How does a protein grip a surface where oily side chains lie among charged ones? Burying the first is rewarding, but stripping water from the second is costly unless something replaces it. This site, on a Dabb family protein from Mycobacteriales, posed that problem across helices and a polar loop.

The target sequence: MIKHVVAFKFRSEISDLDQQYIFAALNSFPDDYPTMRNWTLAPNSSNRDDTMSHAFIVEFDTRADLDAYLTGAAHEKFVQEVWRPAVKTQIIVTLESVGSIADSE

The starting nanobody: QVQLVESGGGLVQPGGSLRLSCAASGSSLSTYIVGWYRQAPGEQRESVASMNSDGVTDYADSVKGRFTISRDNAKNTVALQMNSLKPEDTAVYYCHALRITRRGYDSYWGQGTQVTVSS

Backbone model:
Amino acid sequence: MIKHVVAFKFRSEISDLDQQYIFAALNSFPDDYPTMRNWTLAPNSSNRDDTMSHAFIVEFDTRADLDAYLTGAAHEKFVQEVWRPAVKTQIIVTLESVGSIADSE
Amino acid sequence: QVQLVESGGGLVQPGGSLRLSCAASGSSLSTYIVGWYRQAPGEQRESVASMNSDGVTDYADSVKGRFTISRDNAKNTVALQMNSLKPEDTAVYYCHALRITRRGYDSYWGQGTQVTVSS
């Protein structure tokens, strides 16, 4: 299982309304990409670090499913036309499970 | 459909000024986020200045205090006043308009105007 995490902060000129439209577009991704599991988009509520205002988290069964999403034409179009102009800063991490902590066999 | 055409580029000495203009046709820019981007040879295109429909602006740190973005919705134009120009400001400057809607987005780029700062 692959977890893909993107924490981000919008540019100051992106209004609350425009942010809501971008959130709606992001929340439509599980409908557009059936390999996505457990999609979560939420504001950062940390009292310790507020560098990033929001994050989304999504899971894929395989690296190939993640790569198909990242390299797809619709993803690239959204990134170039909306995401890159709207986001001031982001951190992207992709996490791969190294195994279950479960002790049963 | 929106078409954007930049003008006002040219050759200028360091410390000089230029005013870039971007004329839009096809639709009003009044509801768009408008901006200026630049790209030097071998570099990625970078944001220089932007302004939303409410007048909220964002500037790259390298141009703060020297450049000013403005818009004139009646003339359907966007401008970039560039003062105290430096050789590192040399680039092709592009006008950009972005509108995000519930149903999607509209994004348009101009073809660019060259600014060269050289003694």

Residues are numbered sequentially along each chain, without an antibody numbering scheme. All the structures and binding effects here came from computation rather than measurement. Each design changed the nanobody that was best at the time, which we call the parent.

## Design 1: Ser50Lys

We began with Ser50Lys, and the variant was predicted to bind more weakly than the parent. Ser50, in the binder's CDR2, had hydrogen-bonded to the target's Glu13. Lysine might seem a natural partner for glutamate, but no reliable pose emerged, perhaps because it was too long for the space.

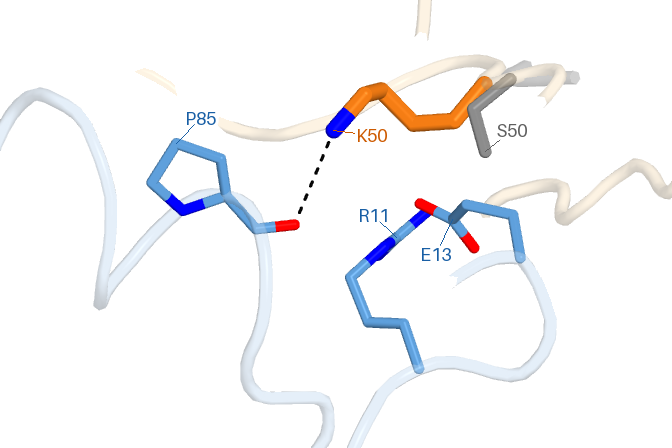
Ser50Lys near the target's Arg11, Glu13 and Pro85, with the old side chain gray, the new one orange and target residues blue. Each close-up shows one of several predicted models, with close polar atoms joined by dashes; the text goes by what most predictions agree on, which may be fewer bonds.

## Design 2: Asp58Leu

With Asp58Leu, the binder likely ranked below the parent. Although close to the like charge of the target's Glu13, this CDR2 aspartate had hydrogen-bonded to both the side chain and backbone of its Ser12. Leucine's side chain cannot do that, which may explain the uncertain docking.

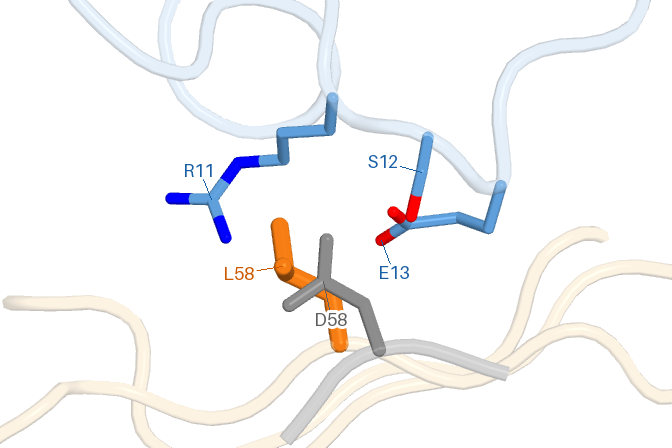
Asp58Leu beside the target's Arg11, Ser12 and Glu13.

## Design 3: Thr101Tyr

The Thr101Tyr variant, set against the parent, was a stronger predicted binder. Old and new side chains at this CDR3 position only grazed the target's Tyr21, so the contacts did not explain the gain. Tyr101 was carried forward.

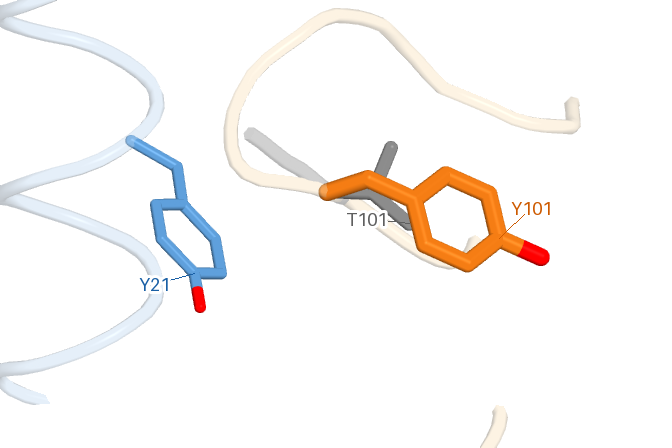
Thr101Tyr beside the target's Tyr21.

## Design 4: Ile100Arg and Tyr101Phe

So, Ile100Arg with Tyr101Phe versus the parent: predicted binding was far weaker. Ile100, in CDR3, had rested against the target's Asp18, Tyr21 and Ile22, and the variant could not be placed reliably. A charge on that partly oily patch was a plausible culprit, but the effect of losing Tyr101's hydroxyl could not be separated out.

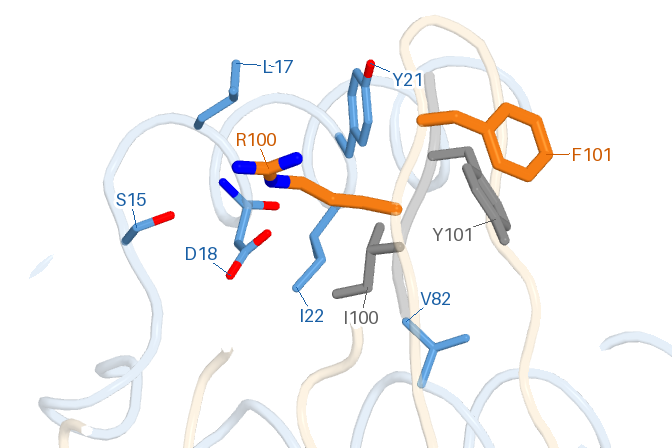
Ile100Arg and Tyr101Phe near the target's Asp18, Tyr21 and Ile22.

## Design 5: Tyr101Trp

With Tyr101Trp, expected binding fell below the parent's. Tryptophan skimmed the target's Tyr21 just as tyrosine had, while the binder's Asp58 lost its snug fit against the target's Ser12. The larger ring bought no new contact.

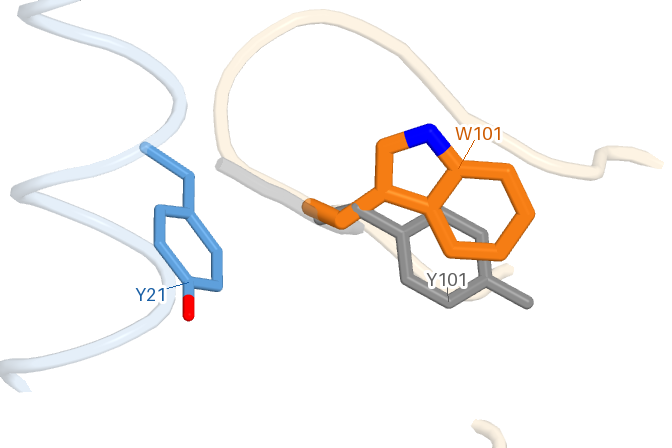
Tyr101Trp beside the target's Tyr21.

## Design 6: Asp58Val

The Asp58Val variant was modelled as a weaker binder than the parent. In this parent, Asp58 lay against the target's Arg11, hydrogen-bonded to Ser12 and formed a salt bridge with Lys88. Valine, like leucine, left the pose unresolved, suggesting that those polar bonds outweighed any repulsion from Glu13.

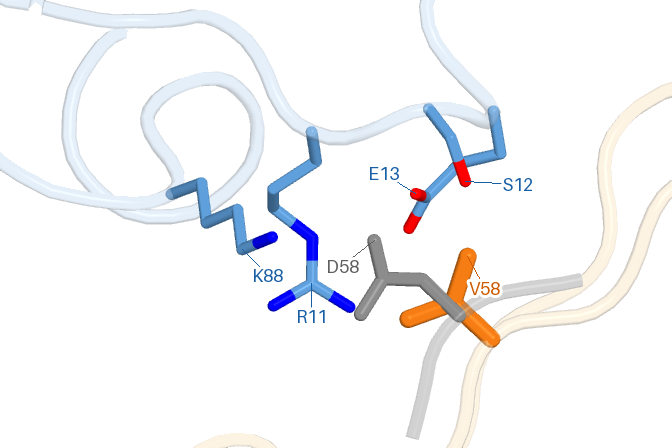
Asp58Val among the target's Arg11, Ser12, Glu13 and Lys88.

## Design 7: His96Tyr

His96Tyr versus the parent: the two were predicted to bind about equally. Either ring at this CDR3 position leaned on the target's Pro85. The binder's Leu98 now reached Pro85 too, and its Tyr37 hydrogen-bonded to the target's Arg84 backbone, but its Ser107 lost a hydrogen bond to Glu81. The exchange apparently balanced, and His96 stayed.

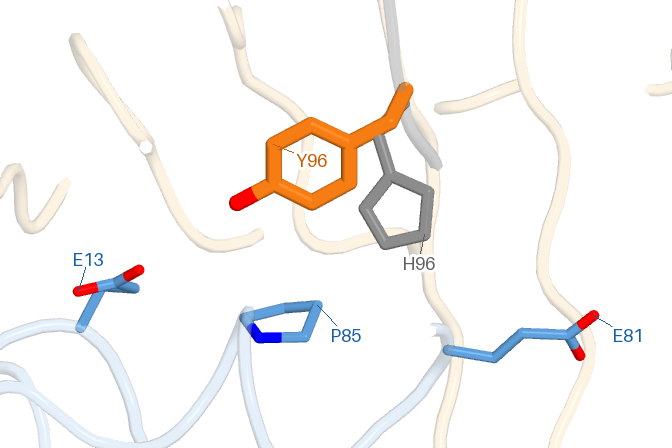
His96Tyr near the target's Glu13, Glu81 and Pro85.

## Design 8: Ser50Leu and Asp58Asn

With Ser50Leu and Asp58Asn, the binder likely ranked far below the parent. No trustworthy pose was found. Leucine could not replace serine's hydrogen bond to the target's Glu13, and asparagine lacked the charge for the salt bridge to Lys88. Either change, or both, could have been responsible.

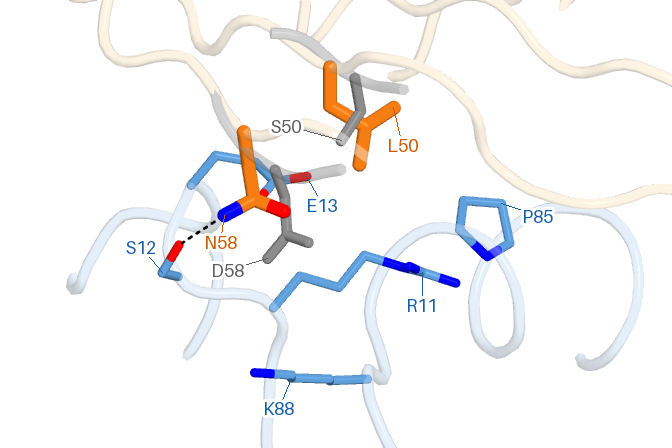
Ser50Leu and Asp58Asn near the target's Arg11, Ser12, Glu13 and Lys88.

## Design 9: Tyr105Trp

The Tyr105Trp variant, set against the parent, was a stronger binder in the model. Tyrosine, in CDR3, had covered the target's Glu81 and Val82. Tryptophan extended that coverage to Lys77 and Phe78 and hydrogen-bonded to Glu81, while the binder's Ser107 lost such a bond. A broad ring carrying a donor seemed well suited to this mixed helical surface, and Trp105 was kept.

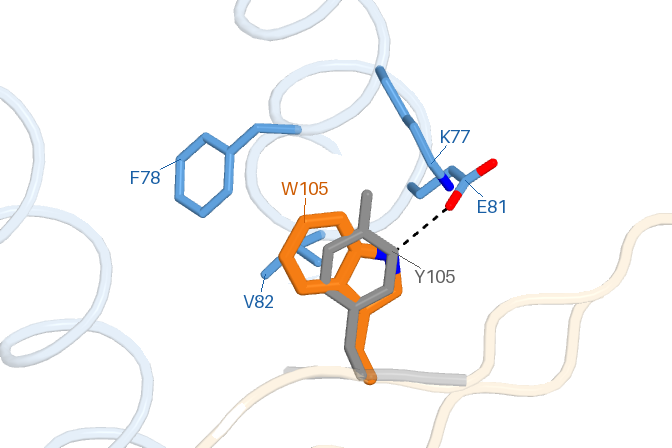
Tyr105Trp against the target's Lys77, Phe78, Glu81 and Val82.

## Design 10: Ile100Leu and Ser107Phe

So, Ile100Leu with Ser107Phe versus the parent: the variant was predicted to bind tighter. Leucine retained isoleucine's contacts and also reached the target's Val82. Phenylalanine, in CDR3, lay against the target's Glu81, giving up serine's hydrogen bond to its backbone. The binder's Gln44 and His96 also let go of Arg84 and Pro85, respectively. Added nonpolar contact may have paid for these losses, and both changes went forward, sharing the credit.

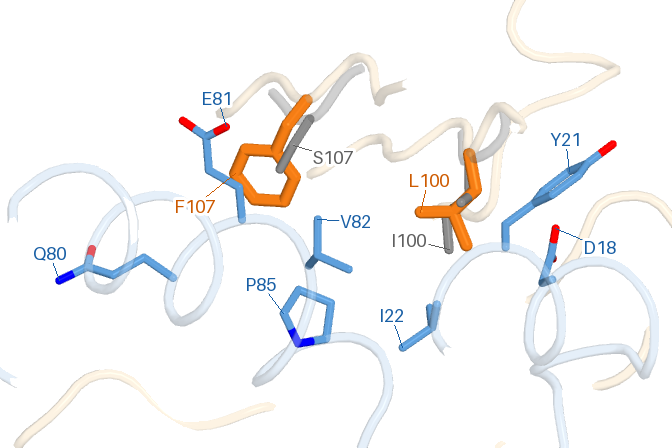
Ile100Leu and Ser107Phe near the target's Tyr21, Ile22, Glu81 and Val82.

## Design 11: Ser50Gly

With Ser50Gly, the binder likely ranked above the parent. Glycine surrendered the hydrogen bond to the target's Glu13 and only brushed that residue and Arg11. Meanwhile the binder's Asp58 traded a salt bridge with Arg11 for a hydrogen bond from its own backbone. Given the results with lysine and leucine, room probably mattered more here than bonding. Gly50 joined the parent.

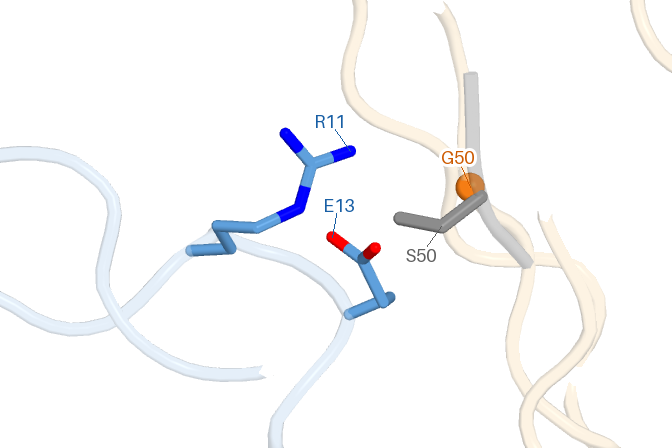
Ser50Gly beside the target's Arg11 and Glu13.

## Design 12: Trp105Ile and Phe107Leu

The variant with Trp105Ile and Phe107Leu was a far weaker predicted binder than the parent. Ile105 still met the target's Glu81 and Val82, but lost Lys77, Phe78 and the hydrogen bond. Leu107 remained on Glu81. Elsewhere, the binder's Tyr37, Val56 and Leu98 all lost contacts, as though removing both rings had loosened the whole interface.

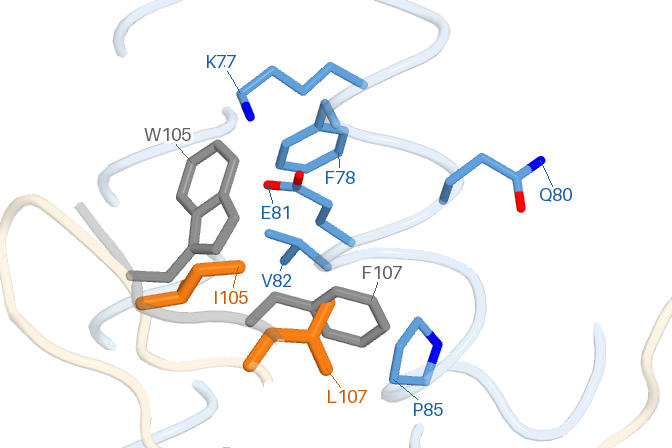
Trp105Ile and Phe107Leu near the target's Lys77, Phe78, Glu81 and Val82.

## Design 13: Leu98Phe and Phe107Ile

Leu98Phe with Phe107Ile versus the parent: computed binding was weaker. In CDR3, Phe98 touched the target's Pro85 instead of Val82, while Ile107 stayed on Glu81. The binder's Ile33 and His96 took over contacts with Glu13 and Pro85 from its Val56 and Tyr37. The fit seemed to have shifted, though neither change could be singled out.

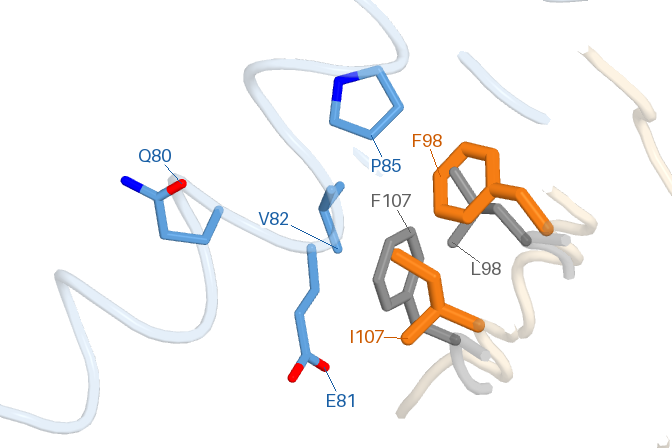
Leu98Phe and Phe107Ile near the target's Glu81, Val82 and Pro85.

## Design 14: Leu100Ile and Phe107Ser

With Leu100Ile and Phe107Ser, the binder likely fell below the parent. Restoring these starting residues recovered serine's hydrogen bond to the target's Glu81 backbone, and the binder's Tyr37 and His96 gained contacts with Pro85. But positions 98 and 100 both lost the target's Val82, hinting that covering this valine was worth more.

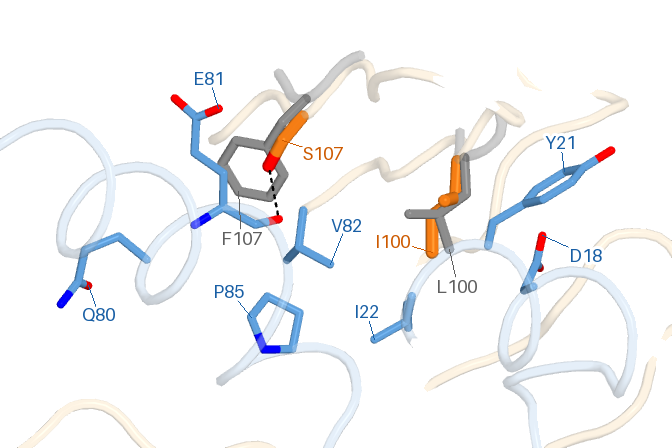
Leu100Ile and Phe107Ser near the target's Tyr21, Ile22, Glu81 and Val82.

## Design 15: Tyr101Asn

The Tyr101Asn variant, set against the parent, was a roughly equivalent predicted binder. Asparagine, like tyrosine, hardly met the target's Tyr21. A ring was thus apparently unnecessary, and this position's preferences remained unexplained. Tyr101 stayed.

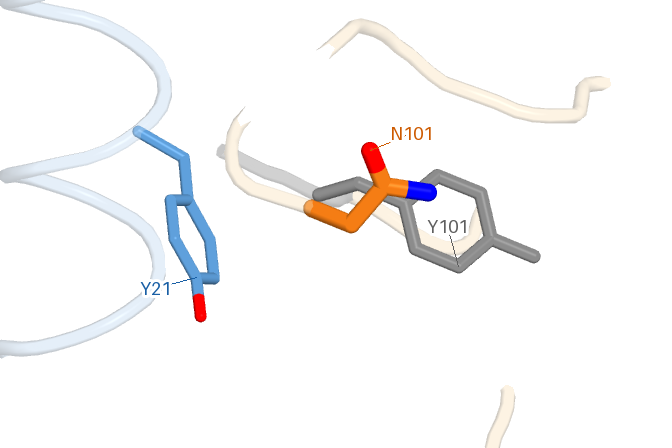
Tyr101Asn beside the target's Tyr21.

## Design 16: Phe107Tyr

So, Phe107Tyr versus the parent: they were expected to bind about the same. Tyrosine kept the contact with the target's Glu81 and reached Pro85, as did the binder's His96. The hydroxyl seemed tolerated without adding a hydrogen bond, and Phe107 was retained.

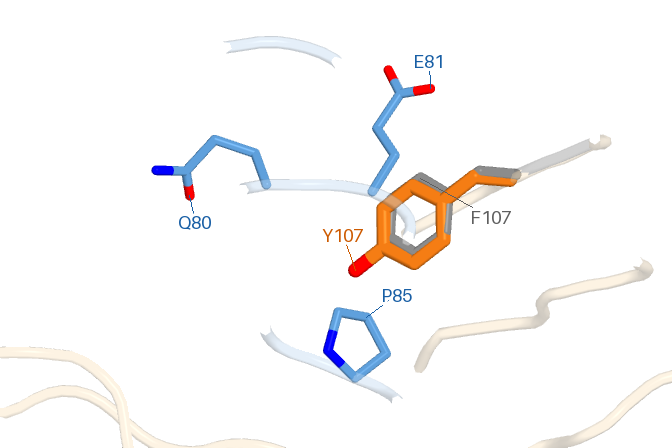
Phe107Tyr near the target's Gln80, Glu81 and Pro85.

## Design 17: Leu98Tyr

With Leu98Tyr, the binder likely ranked far below the parent. Leucine had nestled against the target's Val82, whereas tyrosine gave no dependable pose. Together with the design carrying Phe98, this suggested too little room for a ring.

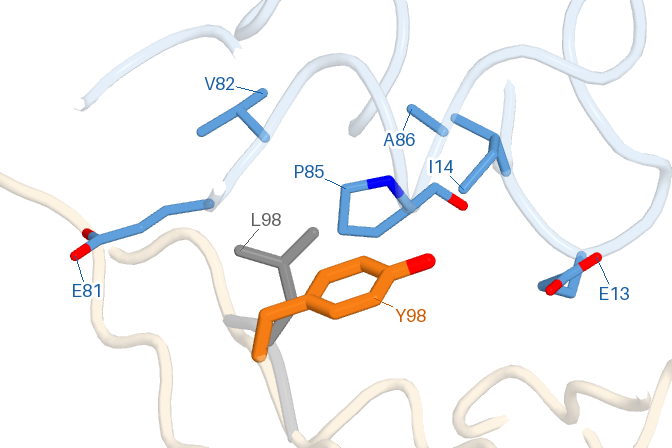
Leu98Tyr laid onto the parent's pose, near the target's Glu13, Val82 and Pro85.

## Design 18: Phe107Leu

The Phe107Leu variant was a weaker predicted binder than the parent. Leucine still touched the target's Glu81, but the binder's Val56 and Leu98 slipped off Glu13 and Val82. A flat ring may have steadied the pose. The drop was smaller than in design 12, implying that Trp105Ile had also contributed there.

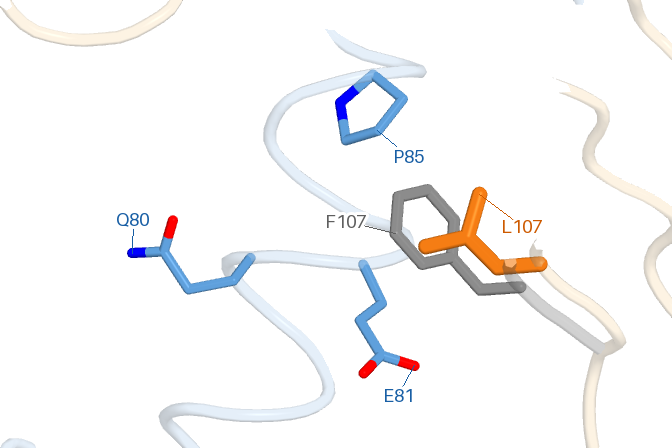
Phe107Leu near the target's Gln80, Glu81 and Pro85.

## What this target wants

The best overall was design 11, combining Ser50Gly, Ile100Leu, Thr101Tyr, Tyr105Trp and Ser107Phe. It was predicted to bind far better than the starting nanobody, with a confidently modelled interface.

Its sequence: QVQLVESGGGLVQPGGSLRLSCAASGSSLSTYIVGWYRQAPGEQRESVAGMNSDGVTDYADSVKGRFTISRDNAKNTVALQMNSLKPEDTAVYYCHALRLYRRGWDFYWGQGTQVTVSS

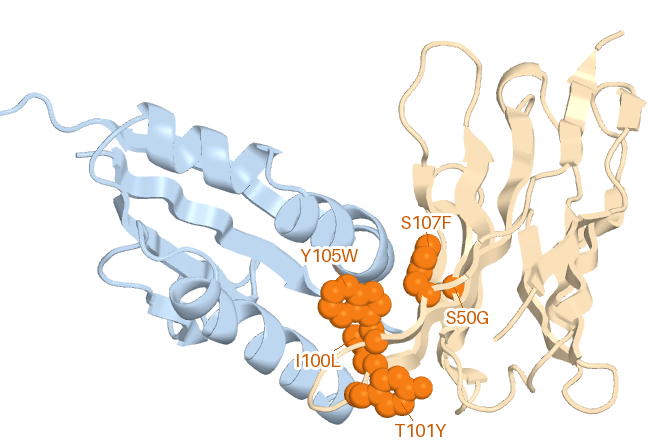
The final complex, with the target pale blue, the binder pale orange and side chains differing from the start as orange spheres.

On the target's helices, the predictions favored shape-matched nonpolar side chains from CDR3: leucines at binder positions 98 and 100 meeting Val82, with the latter also covering Tyr21 and Ile22; tryptophan at 105 spanning Lys77, Phe78, Glu81 and Val82; and phenylalanine or tyrosine at 107 against Glu81. Position 101 lay at the fringe, where tyrosine and asparagine served alike.

At the target's polar loop, they favored glycine at binder position 50 and aspartate at 58, bonded to Arg11, Ser12 and the nearby Lys88. The binder's Tyr37, Arg45, Ser47, Asn52, Val56, Tyr59 and Arg102 supplied further contacts but were never varied.

The predictions argued against bulk at 50, nonpolar residues at 58, rings at 98, tryptophan at 101 and losing the ring at 107. Less certainly, since these changes came only in pairs, they also discouraged arginine at 100 and isoleucine at 105.